The target is a bacterial protein containing a dinitrogenase iron-molybdenum cofactor biosynthesis domain, and the sequence used here may cover only that domain.

Target sequence: MKICIPILQQNGFDSPISSHFGQASGFALIDEETNTLSFLLNSGTHHGGTKTPAELIAEAGANVVLCGGLGVKAVHLFEQYGIHVYNQASGTVAEVLKAYKAGQLPEATDATACQHHAH

Its binding site combines loops and helices. One patch includes H20, G22 and Q23, another follows the loop from T45 to T52 toward helical E55, and a third runs from L70 and G71 into the helix carrying V72, K73, A74 and L77.

The binder is a 90-residue minibinder with this starting sequence: SRNERILRALLEEFERYMWDYYMDALRATGDEGLYPYYEPLSREYEDEFERIFRRSGGRMTREEMEDAMYMLKDNFEVDLIGINRRRQAQ

In silico complex, binder last:
Amino acid sequence: MKICIPILQQNGFDSPISSHFGQASGFALIDEETNTLSFLLNSGTHHGGTKTPAELIAEAGANVVLCGGLGVKAVHLFEQYGIHVYNQASGTVAEVLKAYKAGQLPEATDATACQHHAH
Amino acid sequence: SRNERILRALLEEFERYMWDYYMDALRATGDEGLYPYYEPLSREYEDEFERIFRRSGGRMTREEMEDAMYMLKDNFEVDLIGINRRRQAQ
């Protein structure tokens, strides 16, 4: 299983996560089978308007995304790729992984993805 | 008011973001026919951001306004990509 976490800057497991998915400078990718950490840059290709981050993350083989927050349409798109999204994360990659493994992060739903017309 | 000025500054930032995203799509595809879809879509998202602010009674903090803007950016990208793909597949 591979876990993807949007980050602000690369600093190993101490990398601070991005509070908003779309503002990430890159992504931490954790392979749970090997317990290895790698990084995907959110730059180096001009995929704006032609490819979504969901596609890039799916191509990297991620099964789970842990993030602070994201738009409901982005959640639905991840779900179309079979990627489970957990939101309301904060802190570093290490802290977010710990919270996820402890069952402390909710899975993103239409209600938790903050749809403004839903009250 | 201060919150109104913050809203306007964030709306300008959001408009710039959506334009740059559209321009990336145009540069990648060469499809000038995307603009008639981009323009009303971008307006709808600006209007939605203002509606969120107004429904709060204008009582959003800067952080809350930024959070709303970033979620709308995510949704705008999904919508524009969908339109772009339909056009490229035709």

Binder helix 3 supplies most of the starting interface, while helix 1 rests against target G48 and G49. All structures and outcomes here are computed predictions, with no binding measured.

## Variant 1: positions 70 and 75

We begin with Y to S at position 70 and N to F at position 75. Binder Y70 lies against target H20 and Q23, while binder N75 hydrogen-bonds to the backbone of target V72 and K73. After these substitutions, predicted affinity is far lower. No reliable bound arrangement emerges. Losing either the aromatic ring or the hydrogen-bonding amide could be responsible.

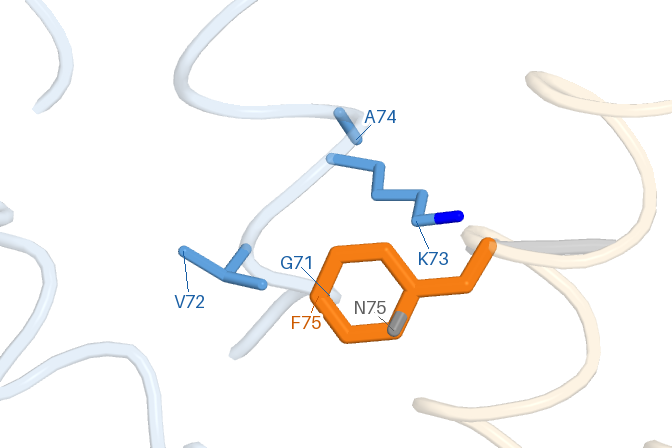
N to F at position 75, overlaid on the earlier pose near target G71 to A74, with the old side chain gray, the new one orange and target residues blue. In every panel, a dashed line is a polar contact in that particular model; the text follows the consensus of the predictions, so the two can differ.

## Variant 2: position 70

Y to I at position 70 replaces only the ring that meets target H20 and Q23. The effect on predicted binding is strongly negative, and the binder's placement is uncertain. Isoleucine is hydrophobic but shorter and branched, so this patch probably needs tyrosine's reach or flat face.

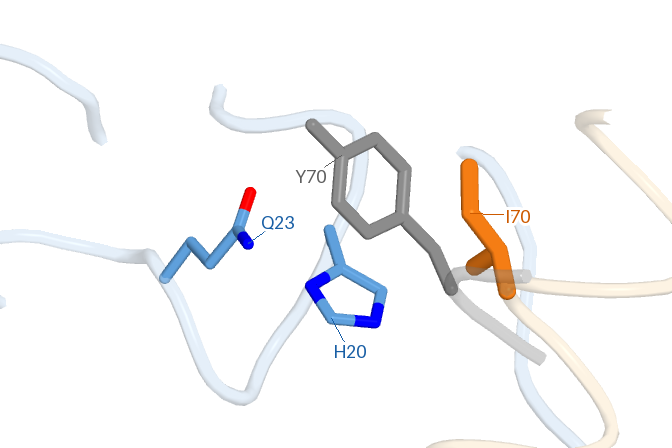
Y to I at position 70, beside target H20 and Q23.

## Variant 3: positions 25 and 78

A to Y at position 25 and V to N at position 78 alter residues touching target G49 and K73, respectively. Against the best design so far, still the starting sequence, this pair is predicted to lose heavily on binding. The complex is poorly defined. Tyrosine may crowd the loop, or polar asparagine may be a poor partner for the hydrocarbon stem of target K73.

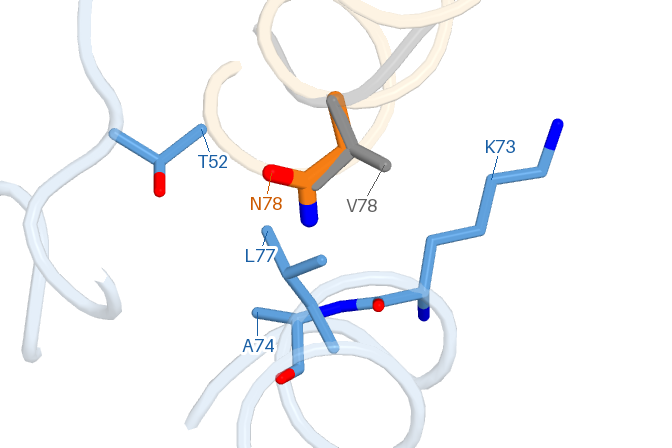
V to N at position 78, overlaid on the earlier pose near target T52, K73, A74 and L77.

## Variant 4: position 52

I to E at position 52 changes a helix 2 residue that only grazes target H116. The substitution is roughly neutral for predicted affinity and is not kept. The glutamate contacts and hydrogen-bonds to H116, and binder A25 gains a backbone hydrogen bond with target G48. Such bonds may merely replace those made with water.

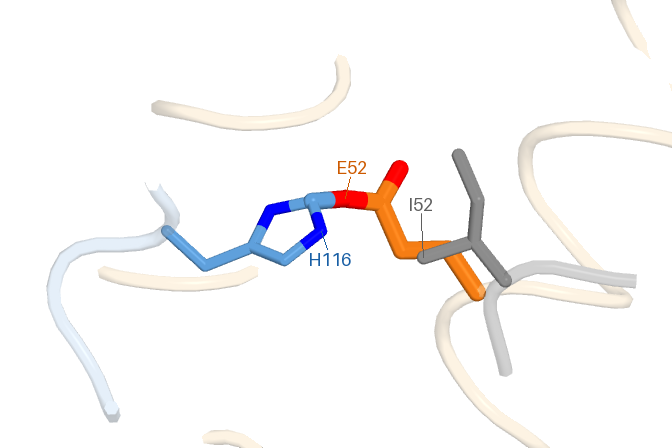
I to E at position 52, beside target H116.

## Variant 5: position 71

M to K at position 71 replaces a helix 3 methionine resting on target H116. This variant gains predicted affinity and becomes the best design so far, so binder K71 carries forward. The lysine lies against target L70 and G71 instead. Its long, flexible chain may reinforce the neighboring hydrogen bonds from binder D74 and N75 to the target backbone.

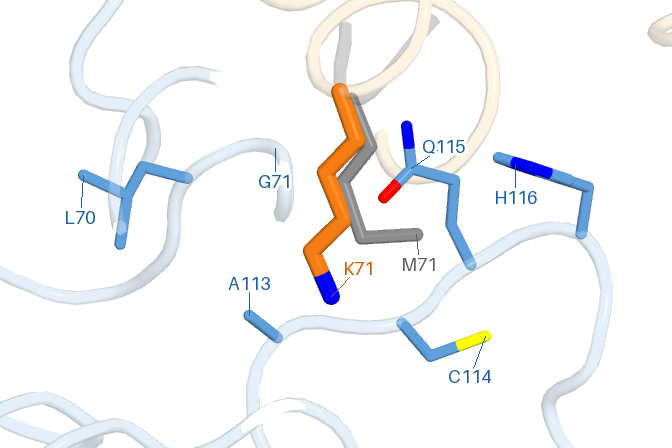
M to K at position 71, with target L70, G71 and A113 to H116.

## Variant 6: positions 71 and 78

K to T at position 71 shortens the side chain meeting target L70 and G71, and V to F at position 78 enlarges the one meeting target K73. The pair seems to hurt modelled binding badly, leaving no dependable pose. Threonine may fall short of the loop, or phenylalanine may not fit.

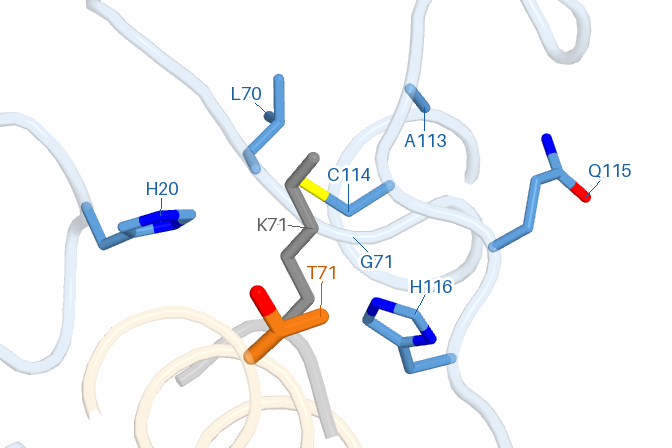
K to T at position 71, near target H20, L70, G71 and H116.

## Variant 7: positions 24 and 29

Next come D to T at position 24 and T to L at position 29. Binder D24 contacts target G48, and binder T29 just reaches target T50. After both changes, computed affinity is about the same, and neither is kept. The leucine sits more fully against T50, while the new threonine only brushes target T45, H46 and G48. These effects may cancel, or both may be small.

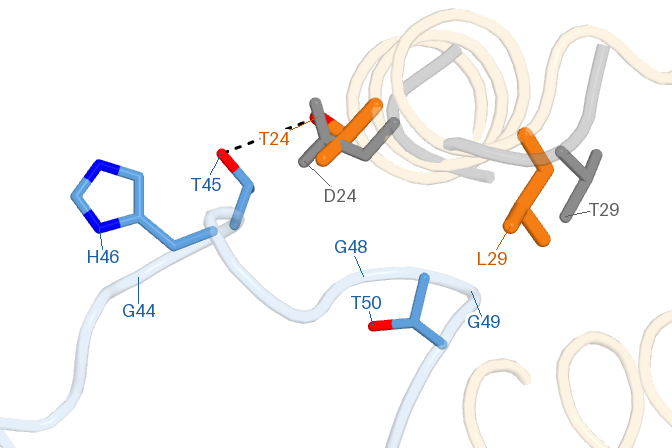
D to T at position 24 and T to L at position 29, near target T45, H46, G48 and T50.

## Variant 8: positions 24 and 81

D to M at position 24 accompanies I to N at position 81. The aspartate touches target G48, and the isoleucine lies along target G49 to T52. The effect on predicted binding is about neutral, so the pair is set aside.

The methionine meets target G44 and T45, while the asparagine retains only T52. Binder D74 gains contact with target G71 and a hydrogen bond to the G22 backbone, and binder R85 loses its bond to the target T50 backbone. Contacts along the T45 to T52 loop appear fairly exchangeable.

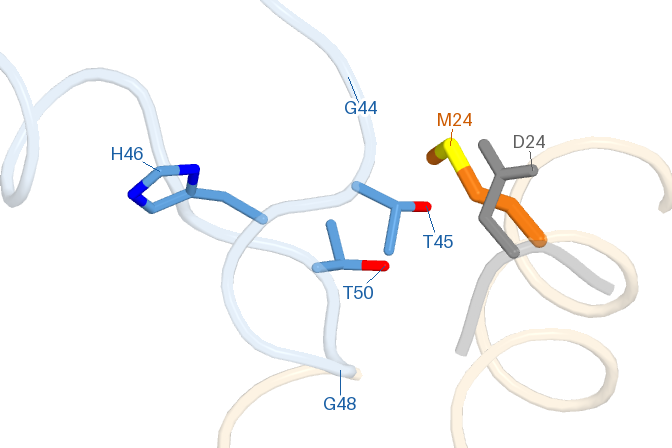
D to M at position 24, near target G44, T45, H46, G48 and T50.

## Variant 9: positions 24 and 70

D to L at position 24 changes the residue beside target G48, and Y to I at position 70 removes the ring against target H20 and Q23. Compared with the best design so far, the pair is expected to lose on binding by a wide margin. The leucine touches target T45, and the isoleucine keeps H20 but misses Q23. Position 70 is the likelier cause, since the same substitution is damaging alone in variant 2.

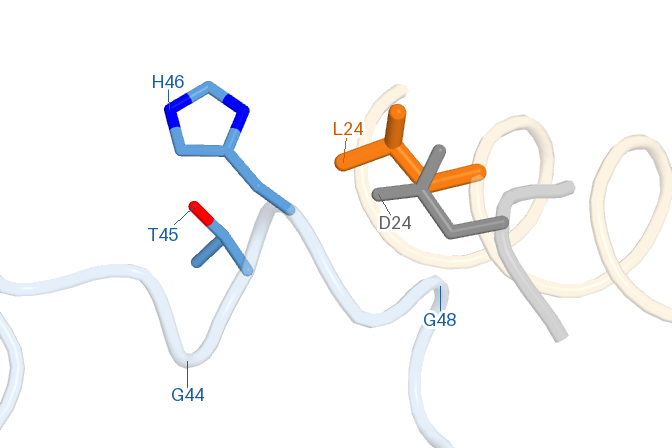
D to L at position 24, near target G44, T45, H46 and G48.

## Variant 10: position 78

V to D at position 78 puts an acid where valine leans on target K73. The substitution sharply reduces predicted affinity, and no convincing complex forms. An acid beside a lysine might look attractive, but this position probably needs nonpolar contact, and binder D79 already provides a salt bridge to that lysine.

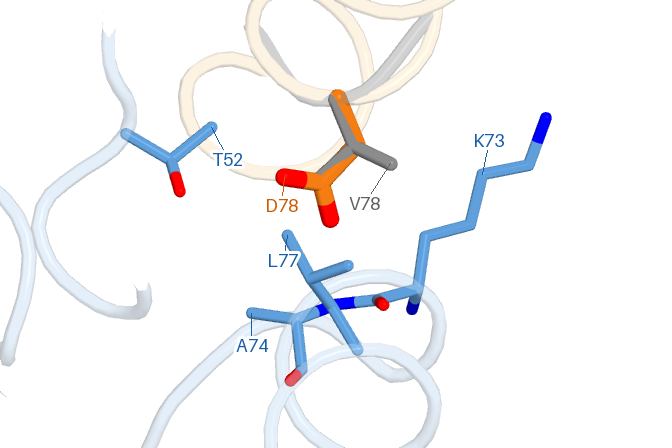
V to D at position 78, overlaid on the earlier pose near target T52, K73, A74 and L77.

## Variant 11: position 71

K to Y at position 71 exchanges the lysine against target L70 and G71 for an aromatic residue. This variant loses much of its predicted affinity and has no well-defined placement. A broad, rigid ring may fit poorly where slender lysine or methionine can bend.

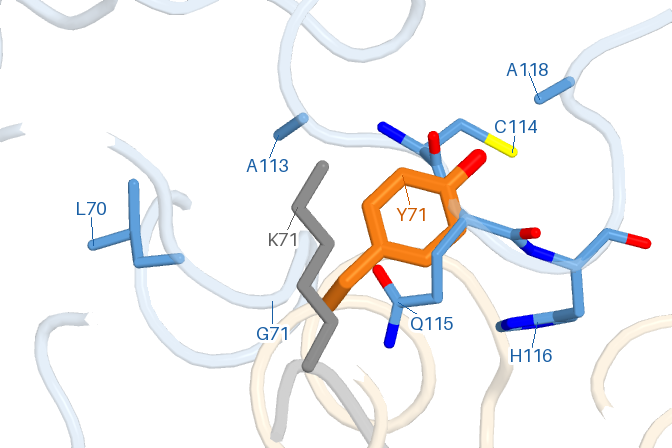
K to Y at position 71, overlaid on the earlier pose near target L70, G71 and A113 to H116.

## Variant 12: position 48

E to D at position 48 shortens a helix 2 residue with no consistent target contact. The change seems neutral for modelled binding and is not retained. The aspartate touches and hydrogen-bonds to target H119, but that residue ends the chain and may be too mobile to offer much support.

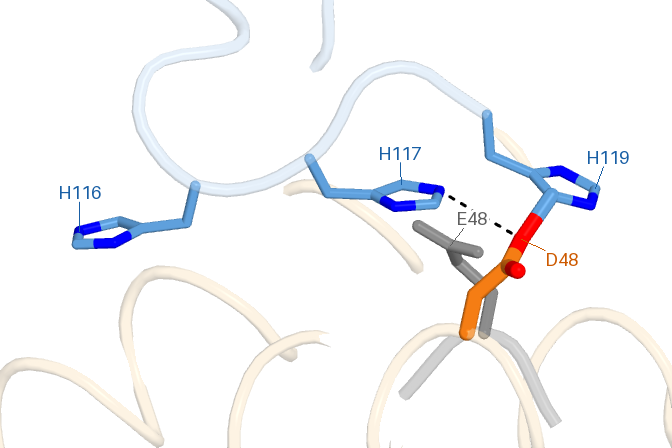
E to D at position 48, near target H116, H117 and H119.

## Variant 13: position 75

N to D at position 75 alters a residue that contacts target G71 and K73 and hydrogen-bonds to the V72 and K73 backbone. After the substitution, expected affinity is about the same, so asparagine stays. Aspartate preserves those contacts and adds a bond to the target A74 backbone. Both side chains can accept hydrogen bonds from exposed NH groups at the start of a helix, which may explain the tie.

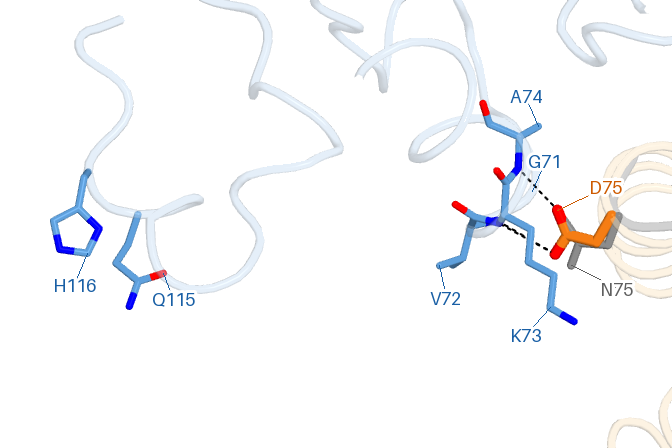
N to D at position 75, with target G71 to A74, Q115 and H116.

## Variant 14: positions 71 and 84

K to Y at position 71 now comes with N to L at position 84. The lysine meets target L70 and G71, and the asparagine hydrogen-bonds to the target G49 backbone. The effect on computed binding is strongly negative.

The tyrosine contacts target G69, L70 and H116 but not G71, and the leucine gives up the hydrogen bond and only skims target T50. Binder K73 gains a bond to the target G22 backbone. Given variant 11, tyrosine alone could account for the decline.

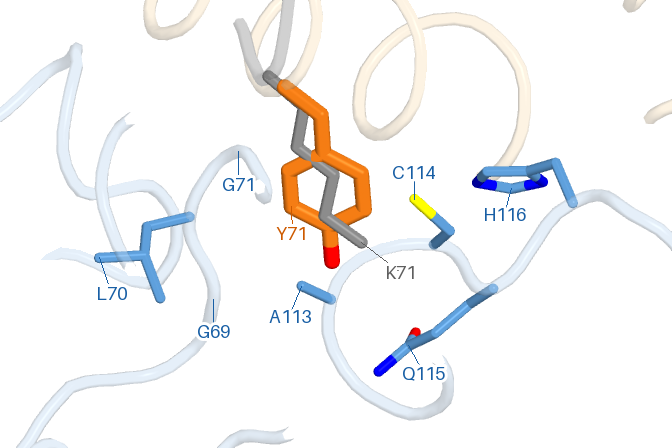
K to Y at position 71, near target G69, L70, G71 and H116.

## Variant 15: positions 68 and 71

A to F at position 68 enlarges a residue with no lasting target contact, while K to D at position 71 reverses the charge beside target L70 and G71. Against the best design so far, the pair likely loses on predicted binding.

The phenylalanine reaches target H117. The aspartate hydrogen-bonds to target H20 and H116 and touches G71 but not L70, while binder D67 no longer rests against H20. Adding an acid between binder D67 and D74 may be costly, though neither substitution is tested alone.

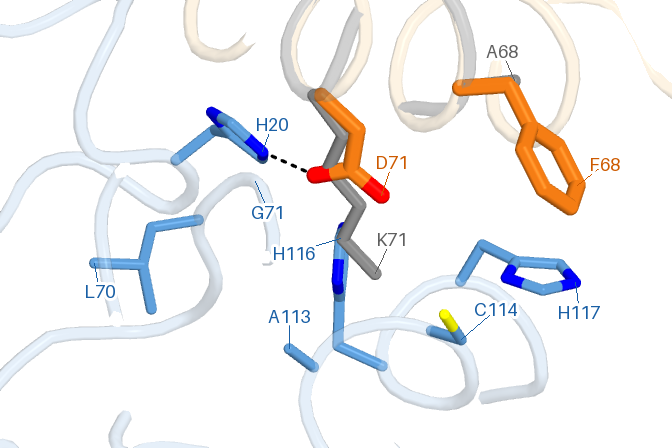
K to D at position 71 and A to F at position 68, near target H20, L70, G71, H116 and H117.

## Variant 16: position 78

V to P at position 78 replaces the helix 3 valine next to target K73. The substitution greatly reduces modelled affinity, and the pose becomes unreliable. Proline lacks a backbone NH, so it probably distorts the helix as well as disturbing valine's contact.

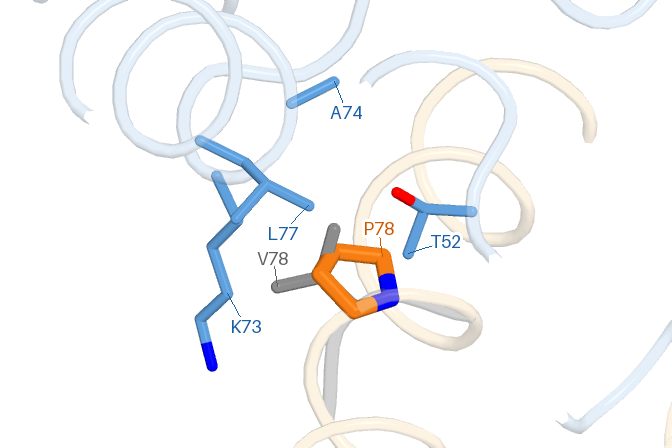
V to P at position 78, overlaid on the earlier pose near target T52, K73, A74 and L77.

## Variant 17: positions 25 and 73

A to L at position 25 is paired with K to M at position 73. Binder A25 touches target G49 and shares a backbone hydrogen bond with G48, while binder K73 lightly contacts target Q23. This variant gains predicted affinity, and both substitutions carry forward in the best design so far.

The leucine settles against target T45, and the methionine has no persistent target contact. Packing is lost between binder D67 and target H20, and between binder K71 and target L70. Leucine's larger nonpolar surface may help, but the contacts do not establish which substitution is responsible.

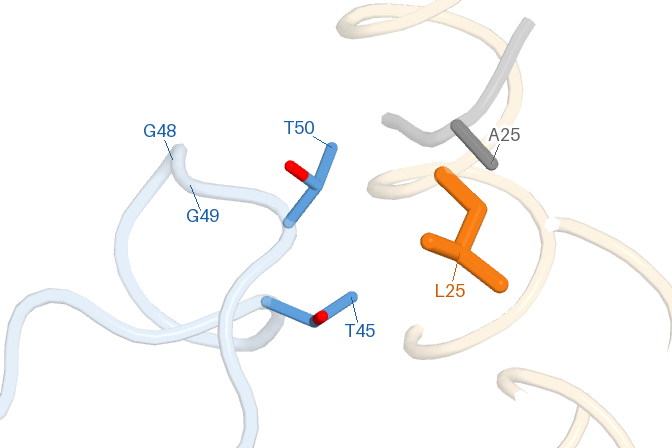
A to L at position 25, near target T45, G48, G49 and T50.

## Variant 18: positions 17 and 74

Y to W at position 17 enlarges the helix 1 ring against target H46. D to S at position 74 shortens a residue that touches target G71 and hydrogen-bonds to its backbone. Together they seem to hurt predicted binding.

The binder shifts, leaving tryptophan only glancing off target G22, while serine keeps the hydrogen bond without the packing. Binder K71 gains contact with target G69 and L70, and binder N75 bonds to the target A74 backbone, but these apparently do not compensate.

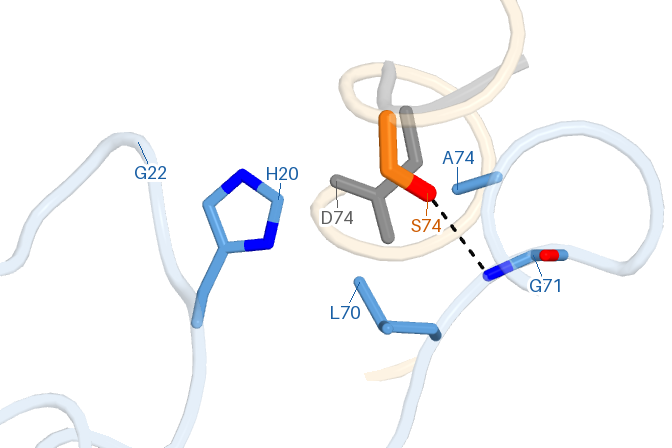
D to S at position 74, near target H20, G22, L70, G71 and A74.

## Variant 19: positions 20 and 74

D to Y at position 20 changes a residue at the edge of target H46, and D to L at position 74 replaces the aspartate bonded to the target G71 backbone. After these substitutions, predicted affinity is far lower, with no trustworthy pose. Leucine's side chain cannot hydrogen-bond, which is a plausible cause, although the bulky tyrosine may contribute.

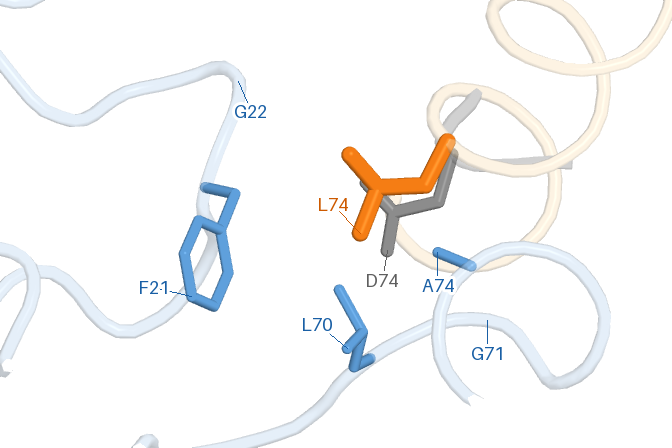
D to L at position 74, overlaid on the earlier pose near target F21, G22, L70, G71 and A74.

## What the target favors

The best design overall is variant 17, which ranks far above the start in predicted binding. It carries A to L at position 25, M to K at position 71 and K to M at position 73.

Final sequence: SRNERILRALLEEFERYMWDYYMDLLRATGDEGLYPYYEPLSREYEDEFERIFRRSGGRMTREEMEDAMYKLMDNFEVDLIGINRRRQAQ

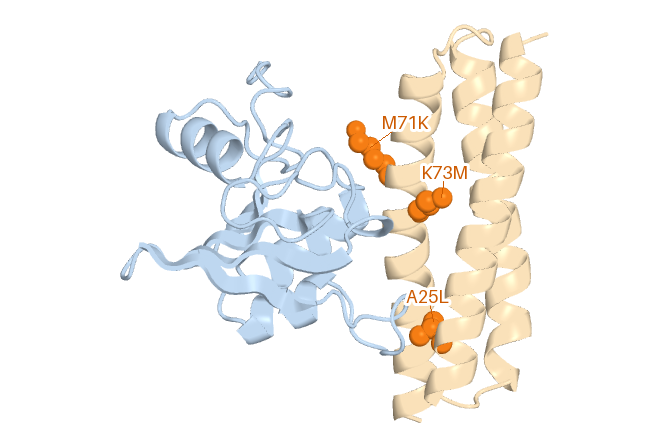
The final complex, with the target pale blue, the binder pale orange and the side chains that differ from the start as orange spheres.

The predictions favor an interface carried by binder helix 3. They prefer aromatic Y70 against target H20 and Q23, long and flexible K71 beside target G71, and compact, nonpolar V78 against target K73 and A74. Short hydrogen-bonding side chains suit the target backbone from G71 to K73: N or D at position 75 and, judging only from paired substitutions, D at position 74. Binder D79 and R85 form salt bridges with target K73 and E55, though neither is varied.

On helix 1, the favored design places Y17 against target H46, and Y21 and L25 against target T45, with L25 supported only in combination with binder M73. Binder positions 24, 29, 48, 52 and 81 appear more tolerant. The predictions argue against isoleucine at 70, tyrosine at 71, and aspartate or proline at 78, and they show no clear reward for extra hydrogen bonds to the target's histidine-rich tail.